Residue replacements in a nanobody designed against ribonuclease VapC

The target was ribonuclease VapC from Bacteroidota, possibly a single domain of it.

Target sequence: MSDERVLVDTNVLIHQINGDAAIEKLLQGKKVHISFITEVELLSFPGYTVEERAAVKAWLKEFVISDVNAGIKTIAIDLRSRYHLKLADAFVAATAAHWHIPLITQDKHFRKLKGEVELREV

Starting nanobody, numbered sequentially: QVQLQESGGGLVQAGGSLRLSCAASGNISDIYLMGWYRQAPGKEREFVAGILSRRPFYADSVKGRFTISRDNAKNTVYLQMNSLKPEDTAVYYCAAGTFLRPPEYWGQGTQVTVSS

Modelled complex:
Amino acid sequence: MSDERVLVDTNVLIHQINGDAAIEKLLQGKKVHISFITEVELLSFPGYTVEERAAVKAWLKEFVISDVNAGIKTIAIDLRSRYHLKLADAFVAATAAHWHIPLITQDKHFRKLKGEVELREV
Amino acid sequence: QVQLQESGGGLVQAGGSLRLSCAASGNISDIYLMGWYRQAPGKEREFVAGILSRRPFYADSVKGRFTISRDNAKNTVYLQMNSLKPEDTAVYYCAAGTFLRPPEYWGQGTQVTVSS
Repeated sequence: MSDERVLVDTNVLIHQINGDAAIEKLLQGKKVHISFITEVELLSFPGYTVEERAAVKAWLKEFVISDVNAGIKTIAIDLRSRYHLKLADAFVAATAAHWHIPLITQDKHFRKLKGEVELREV
Repeated sequence: QVQLQESGGGLVQAGGSLRLSCAASGNISDIYLMGWYRQAPGKEREFVAGILSRRPFYADSVKGRFTISRDNAKNTVYLQMNSLKPEDTAVYYCAAGTFLRPPEYWGQGTQVTVSS
């Protein structure tokens, strides 16, 4: 049995941990992926105590974290060039495109990518 | 704009127990991390316990003695402090952070005094 795979951006992940019922239901039973960009964003805040950072790290292990590879980089370069994306958004979209999995997002900036990535707007 | 209101502090004998409460109000929809810090006289403020949504975590000095929990219906976080020691004497502060960020909202503090 293979669970459906989805990729979420950082904001959707924040809503999930905050207990947003619609997001929790949407992600239930799915294999949730995140880009390495999301991992960097969440772990890079300088004001965490050691214990707080460790807690965030432990929570992030519940997700499949996709590191950059040559294919993702190639797609990110193309999308950033053609659609004028911010670097972080280009890597998030490229990760979803590379693995052929839907991107779940609240960010309207991804709408211009409908022909490149399967989007699920929430 | 989040307001935090602590309660439950007081004087207790060593070996005793106290339960602190922290009620959060205001724009709380983005509150991710809630927790407790403490500051003893002449010392720096230090982390005690936190809760990441439903996942508790603790400073080594309080593991096994303190338990943090959250009541989502009341937007309240509790710190159950058991087996208290004189070195637990401090002002205890509730703190909250948004968007998976370090705490930016702080309560006024509640005094805990543990007599030997």

All structures and effects were computed, not measured, by comparing predicted interfaces.

The first design combined Asp30Ser, Leu33Glu, Arg54Tyr and Tyr58Asn in the binder. Leu33 had rested against target Glu52 and Tyr58 had grazed target Glu51, while the other two had no steady contact. Predicted binding was greatly impaired, and the model found no reliable pose. Placing a glutamate beside target Glu52 may have caused repulsion, although no replacement was tested alone.

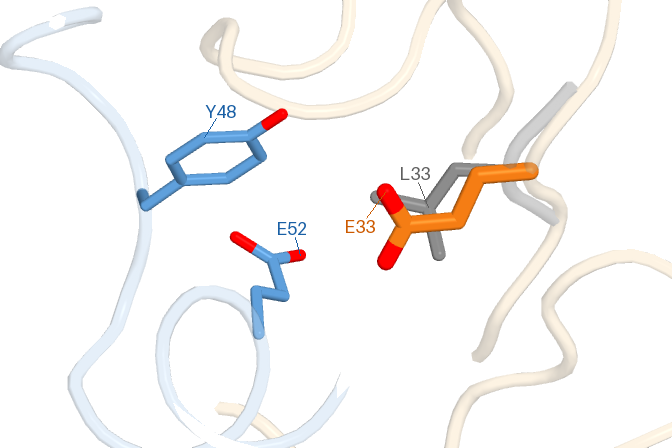
Leu33Glu near target Tyr48 and Glu52, with the old side chain gray, the new one orange and target residues blue. Throughout, dashed lines are the polar contacts of just the one model drawn; some don't hold up in repeat predictions, and the text doesn't count them.

Arg55Pro replaced a CDR2 residue that formed a salt bridge with target Glu62. The change seemed to hurt predicted binding badly, leaving the pose uncertain. Proline removes the charge and restricts the backbone, and either could have been responsible.

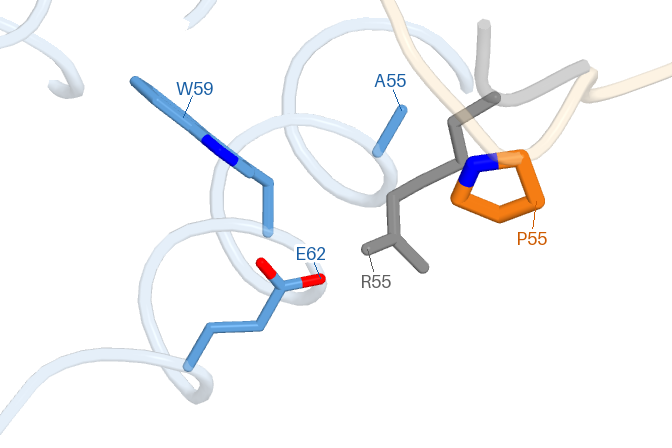
Arg55Pro near target Ala55, Trp59 and Glu62.

Leu52Arg, Ser53Ala and Arg54Asn altered CDR2 together. Leu52 had packed against target Ile17, Val56 and Trp59, Ser53 had hydrogen-bonded to the Ile17 backbone, and Arg54 had no steady partner. Predicted affinity moved sharply downward, with no dependable pose. A charge on this hydrophobic patch and the loss of the serine hydroxyl were both plausible causes.

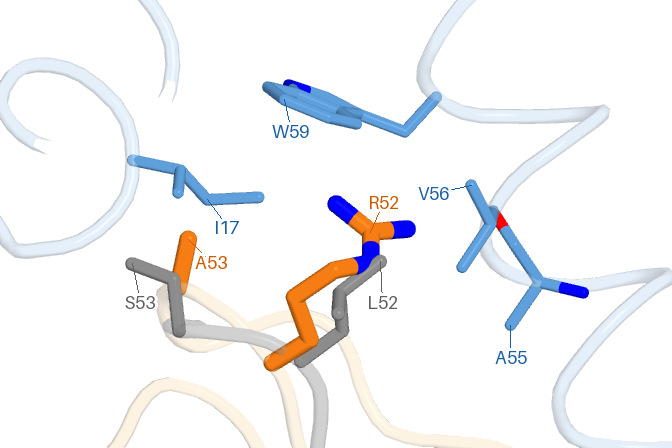
Leu52Arg and Ser53Ala near target Ile17, Val56 and Trp59.

Pro102Ile replaced a CDR3 residue lying against target Gly47 and Tyr48. The modelled interface became much weaker and its geometry unclear. Proline may have supported the loop shape in this pose, or branched isoleucine may have fitted poorly.

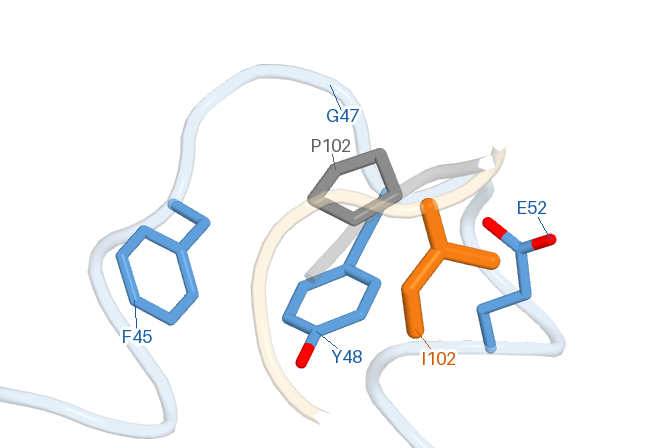
Pro102Ile near target Phe45, Gly47 and Tyr48.

The next design carried Tyr32Phe, Ser53Ala, Phe57Glu and Phe99Tyr. On the target, Tyr32 had touched Ile17 and Asn18, Ser53 Ile17, Phe57 Glu51, Glu52 and Ala55, and Phe99 Ile14. Predicted binding was severely impaired, and no pose was trustworthy. An acid facing two target glutamates was one likely contributor.

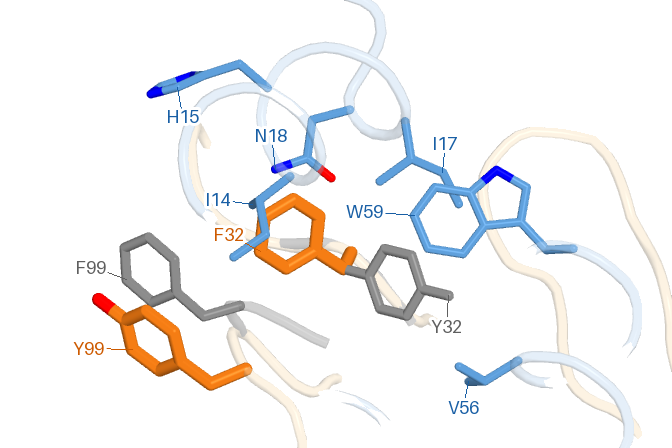
Phe99Tyr and Tyr32Phe near target Ile14, Ile17 and Asn18.

Ser53Gly, Arg55Leu and Leu100Ile came next. Ser53 and Arg55 had bonded to target Ile17 and Glu62, while Leu100 had packed against Ile17, Leu42 and Trp59 and made a backbone hydrogen bond to Tyr48. The changes seemed very harmful in the model, which could not place the binder with confidence. Losing both polar side chains could have explained this, as could the altered shape at position 100.

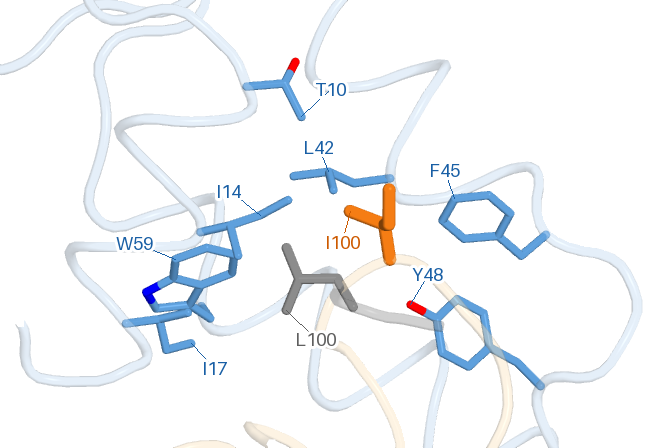
Leu100Ile near target Ile17, Leu42, Tyr48 and Trp59.

Phe57Thr replaced the ring that lay over target Glu51, Glu52 and Ala55. Predicted affinity moved downward, and the pose became doubtful. Threonine was probably too small to cover this face of the helix.

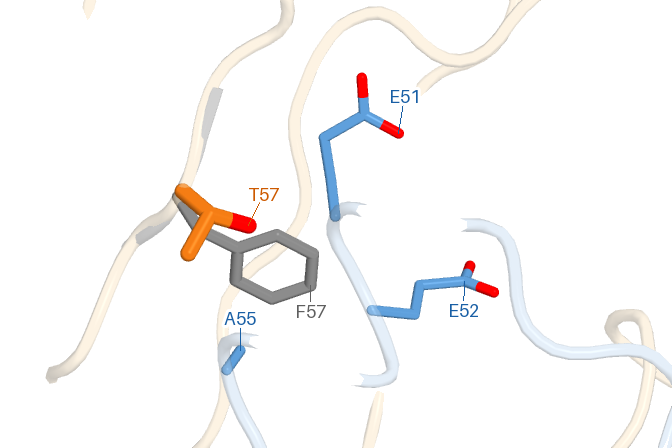
Phe57Thr near target Glu51, Glu52 and Ala55.

Leu33His, Arg55Tyr and Leu100Ala changed the residues that had met target Glu52, Glu62 and the hydrophobic patch around Leu42, respectively. The modelled interface became far weaker, without a settled pose. The lost salt bridge and reduced hydrophobic bulk may both have mattered.

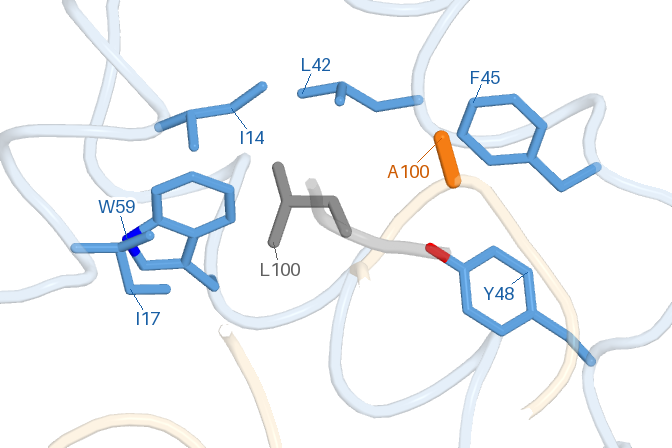
Leu100Ala near target Ile17, Leu42 and Trp59.

Phe57Asn again replaced the ring over target Glu51, Glu52 and Ala55. Predicted binding was greatly impaired, with no reliable placement. Together with the threonine result, this suggested that small polar side chains could not substitute for a broad nonpolar surface here.

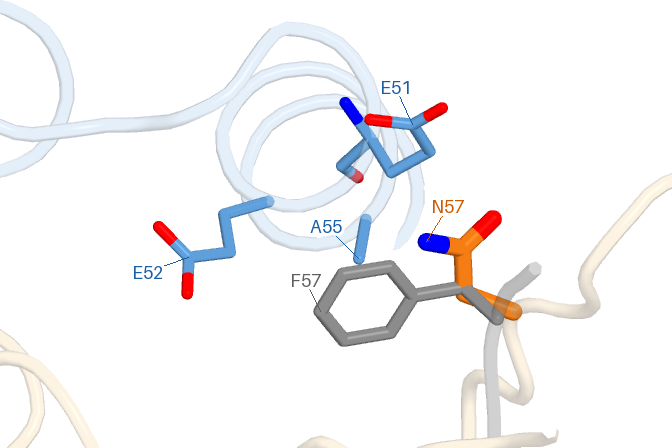
Phe57Asn near target Glu51, Glu52 and Ala55.

Gly97Ile added a side chain at a CDR3 position with no steady target contact. The change seemed to help predicted binding greatly, and this became the working design in place of the starting sequence. Ile97 packed against target Phe45 and Tyr48, and the pose shifted. Binder Ser29 and Ile31 gained backbone hydrogen bonds to target His15 and Asn18, respectively, while Leu100 lost its contacts with Ile17, Tyr48 and Trp59. Isoleucine probably filled space beside the two aromatic rings that glycine had left empty.

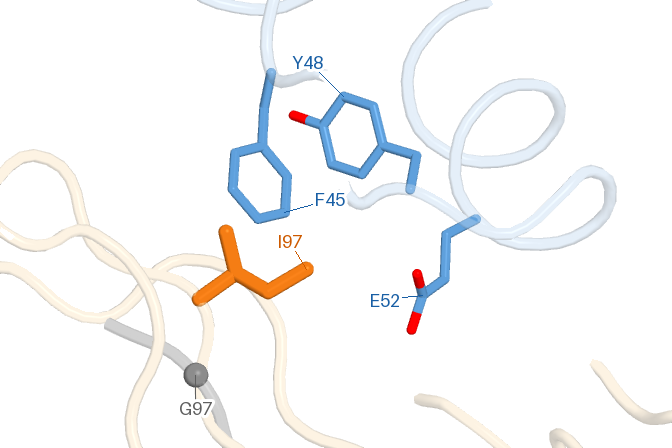
Gly97Ile near target Phe45, Tyr48 and Glu52.

Ser29Glu, Tyr32Arg and Ser53Arg were then introduced. In the shifted pose, Ser29 had made backbone hydrogen bonds to target His15 and Asn18, Tyr32 had nestled against Ile14, Leu42 and Tyr48, hydrogen-bonding to the last, and Ser53 had touched Ile17. Predicted affinity fell steeply, and the pose was uncertain. The long, charged arginines probably suited these largely nonpolar sites poorly.

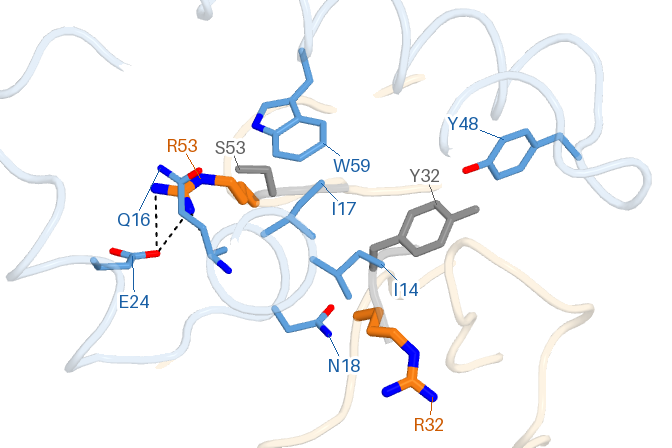
Tyr32Arg and Ser53Arg near target Ile14, Ile17 and Tyr48.

Leu52Asn replaced the side chain resting on target Val56 and Trp59. The modelled interface became much weaker, with no convincing pose. Because asparagine is similar in size to leucine, the result pointed to a need for nonpolar character.

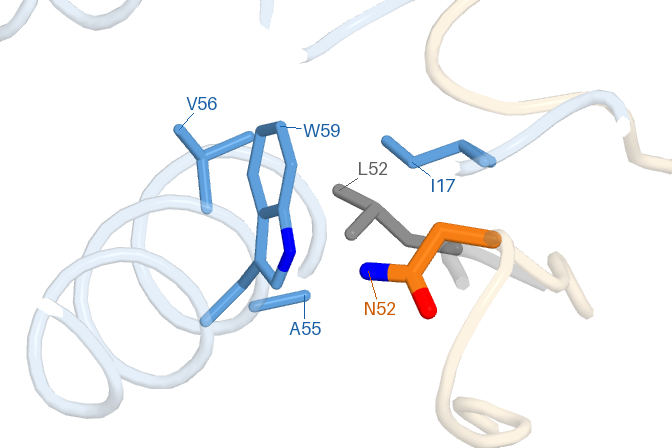
Leu52Asn near target Val56 and Trp59.

Leu52Tyr, Arg55Ala and Phe57His changed the binder's contacts with target Val56 and Trp59, with Glu62, and with Glu51, Glu52 and Ala55, respectively. Predicted binding was heavily impaired, and the placement was unreliable. Crowding at position 52, the missing salt bridge and a more polar ring at 57 were all possible causes.

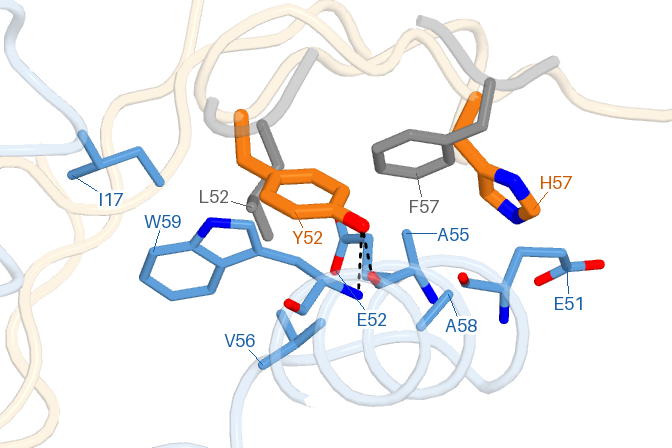
Leu52Tyr and Phe57His near target Glu51, Ala55, Val56 and Trp59.

Another design combined Ile31Gln, Leu52Met, Ser53Asp and Arg55Tyr. The Ile31 backbone had hydrogen-bonded to target Asn18, and the CDR2 residues had engaged target Ile17, Val56, Trp59 and Glu62. The changes seemed to hurt considerably in the model, leaving no clear pose. Loss of the salt bridge was again a candidate, but was not isolated.

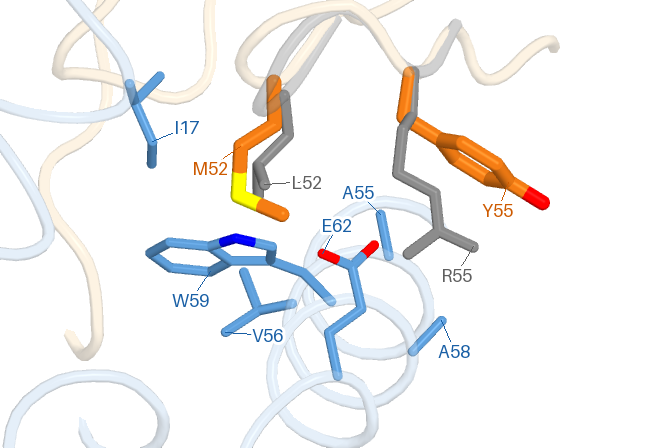
Leu52Met and Arg55Tyr near target Val56, Trp59 and Glu62.

Ile31Arg, Arg55Thr, Phe57Asn and Phe99Gly followed. The first three positions had contacted target Asn18, Glu62 and the helix around Glu52, and Phe99 had packed against Thr10, Ile14 and Glu41. Predicted affinity dropped sharply, and no pose was dependable. Removing two rings and the salt bridge probably stripped away too much of the interface.

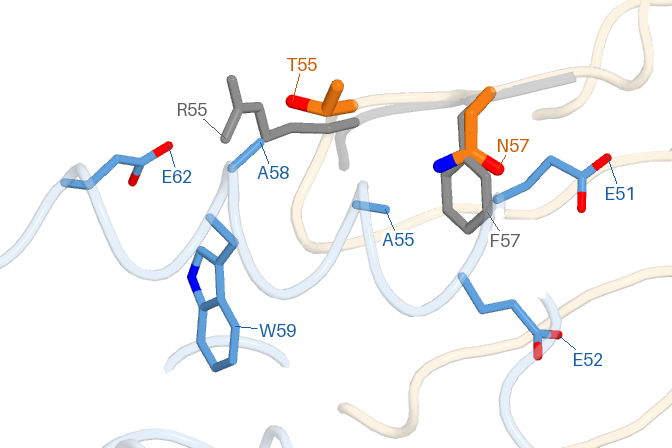
Phe57Asn and Arg55Thr near target Glu51, Glu52, Ala55 and Glu62.

Arg101Glu, Pro102Asp and Pro103Ser altered CDR3, where only Pro103 of the three still had a steady contact, with target Phe45. The modelled interface became stronger, and all three were carried into the working design. Glu101 made no steady contact, and Asp102 and Ser103 only brushed Phe45. Binder Phe99 gained target Leu42, but Ser29 lost His15, and Glu104 left Phe45 and lay close to the like-charged target Glu52. These contacts did not explain the gain, although removing two prolines may have let the loop settle differently.

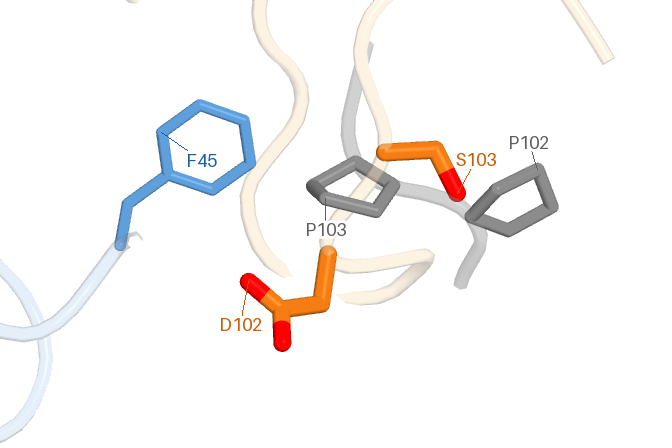
Pro103Ser and Pro102Asp near target Phe45.

The next design carried Ile28Thr, Leu52Val, Thr98Val and Glu104Tyr. Ile28 had grazed target Asn18, Leu52 had packed against Ala55, Val56 and Trp59, Thr98 had no steady contact, and Glu104 had sat near Glu52. Predicted binding was improved, and this became the working design. Tyr104 packed against target Phe45, Gly47 and Glu52 and hydrogen-bonded to Glu52 and the Gly47 backbone. Val52 kept Ala55 and Trp59, while contacts at positions 28 and 98 were unchanged. Binder Asp30 and Ser53 gained hydrogen bonds to target His15 and Trp59, and framework Tyr37 took over target Thr49 from Phe47. Exchanging a repulsive charge for a hydrogen-bonding ring was the likeliest reason, although it was not tested alone.

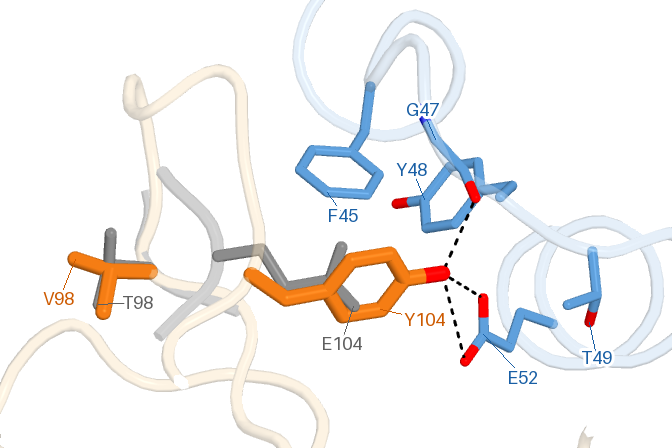
Glu104Tyr and Thr98Val near target Phe45, Gly47 and Glu52.

Ser29Asn, Asp30Asn and Ser53Asp changed residues that hydrogen-bonded to target Asn18, His15 and Trp59, respectively. The changes seemed to do essentially nothing to predicted binding, and they were not retained. All three bonds persisted, which probably explained the tolerance, although Asp53 lay near the like-charged target Glu62.

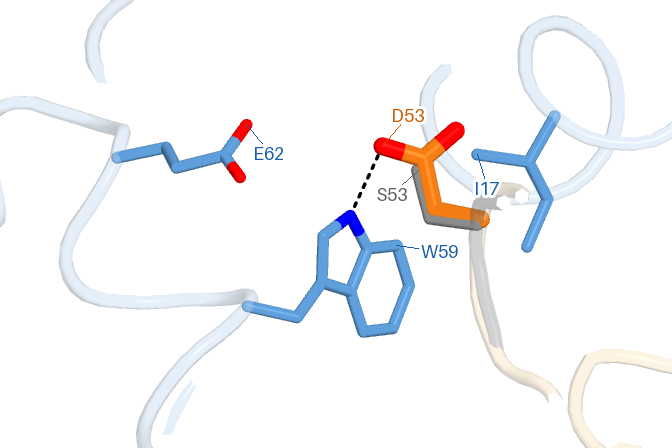
Ser53Asp near target Ile17, Trp59 and Glu62.

The best design overall carried Ile28Thr, Leu52Val, Gly97Ile, Thr98Val, Arg101Glu, Pro102Asp, Pro103Ser and Glu104Tyr. It had a confidently modelled interface and was predicted to bind far better than the starting nanobody.

Final sequence: QVQLQESGGGLVQAGGSLRLSCAASGNTSDIYLMGWYRQAPGKEREFVAGIVSRRPFYADSVKGRFTISRDNAKNTVYLQMNSLKPEDTAVYYCAAIVFLEDSYYWGQGTQVTVSS

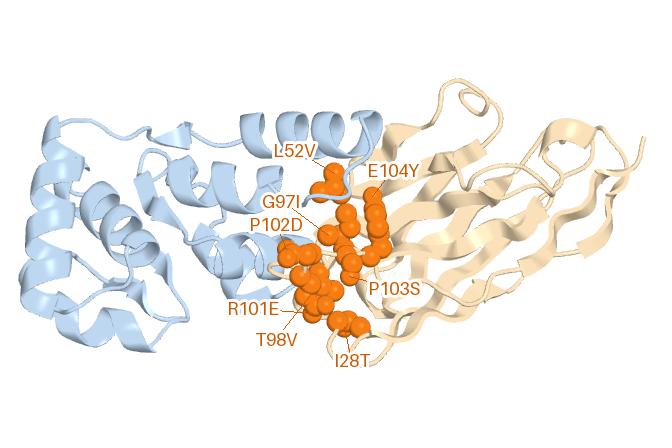
The final complex, with the target pale blue, the binder pale orange and side chains that differ from the start shown as orange spheres.

The predictions favored a branched hydrophobic residue at binder position 97 against target Phe45 and Tyr48, the only gain traced to a single replacement. They also favored phenylalanine at 57 over target Glu51, Glu52 and Ala55, leucine or valine at 52 against Trp59, and arginine at 55 paired with Glu62. With support only from combined replacements, they favored tyrosine at 104 beside target Glu52 and aromatic residues at 32 and 99 against Ile14 and Leu42. Small polar residues suited positions 29, 30 and 53, and the prolines at 102 and 103 were dispensable once Ile97 was present. The predictions argued against polar residues at 52, small polar residues at 57, loss of Arg55 and, more tentatively, acidic side chains facing target Glu51 and Glu52.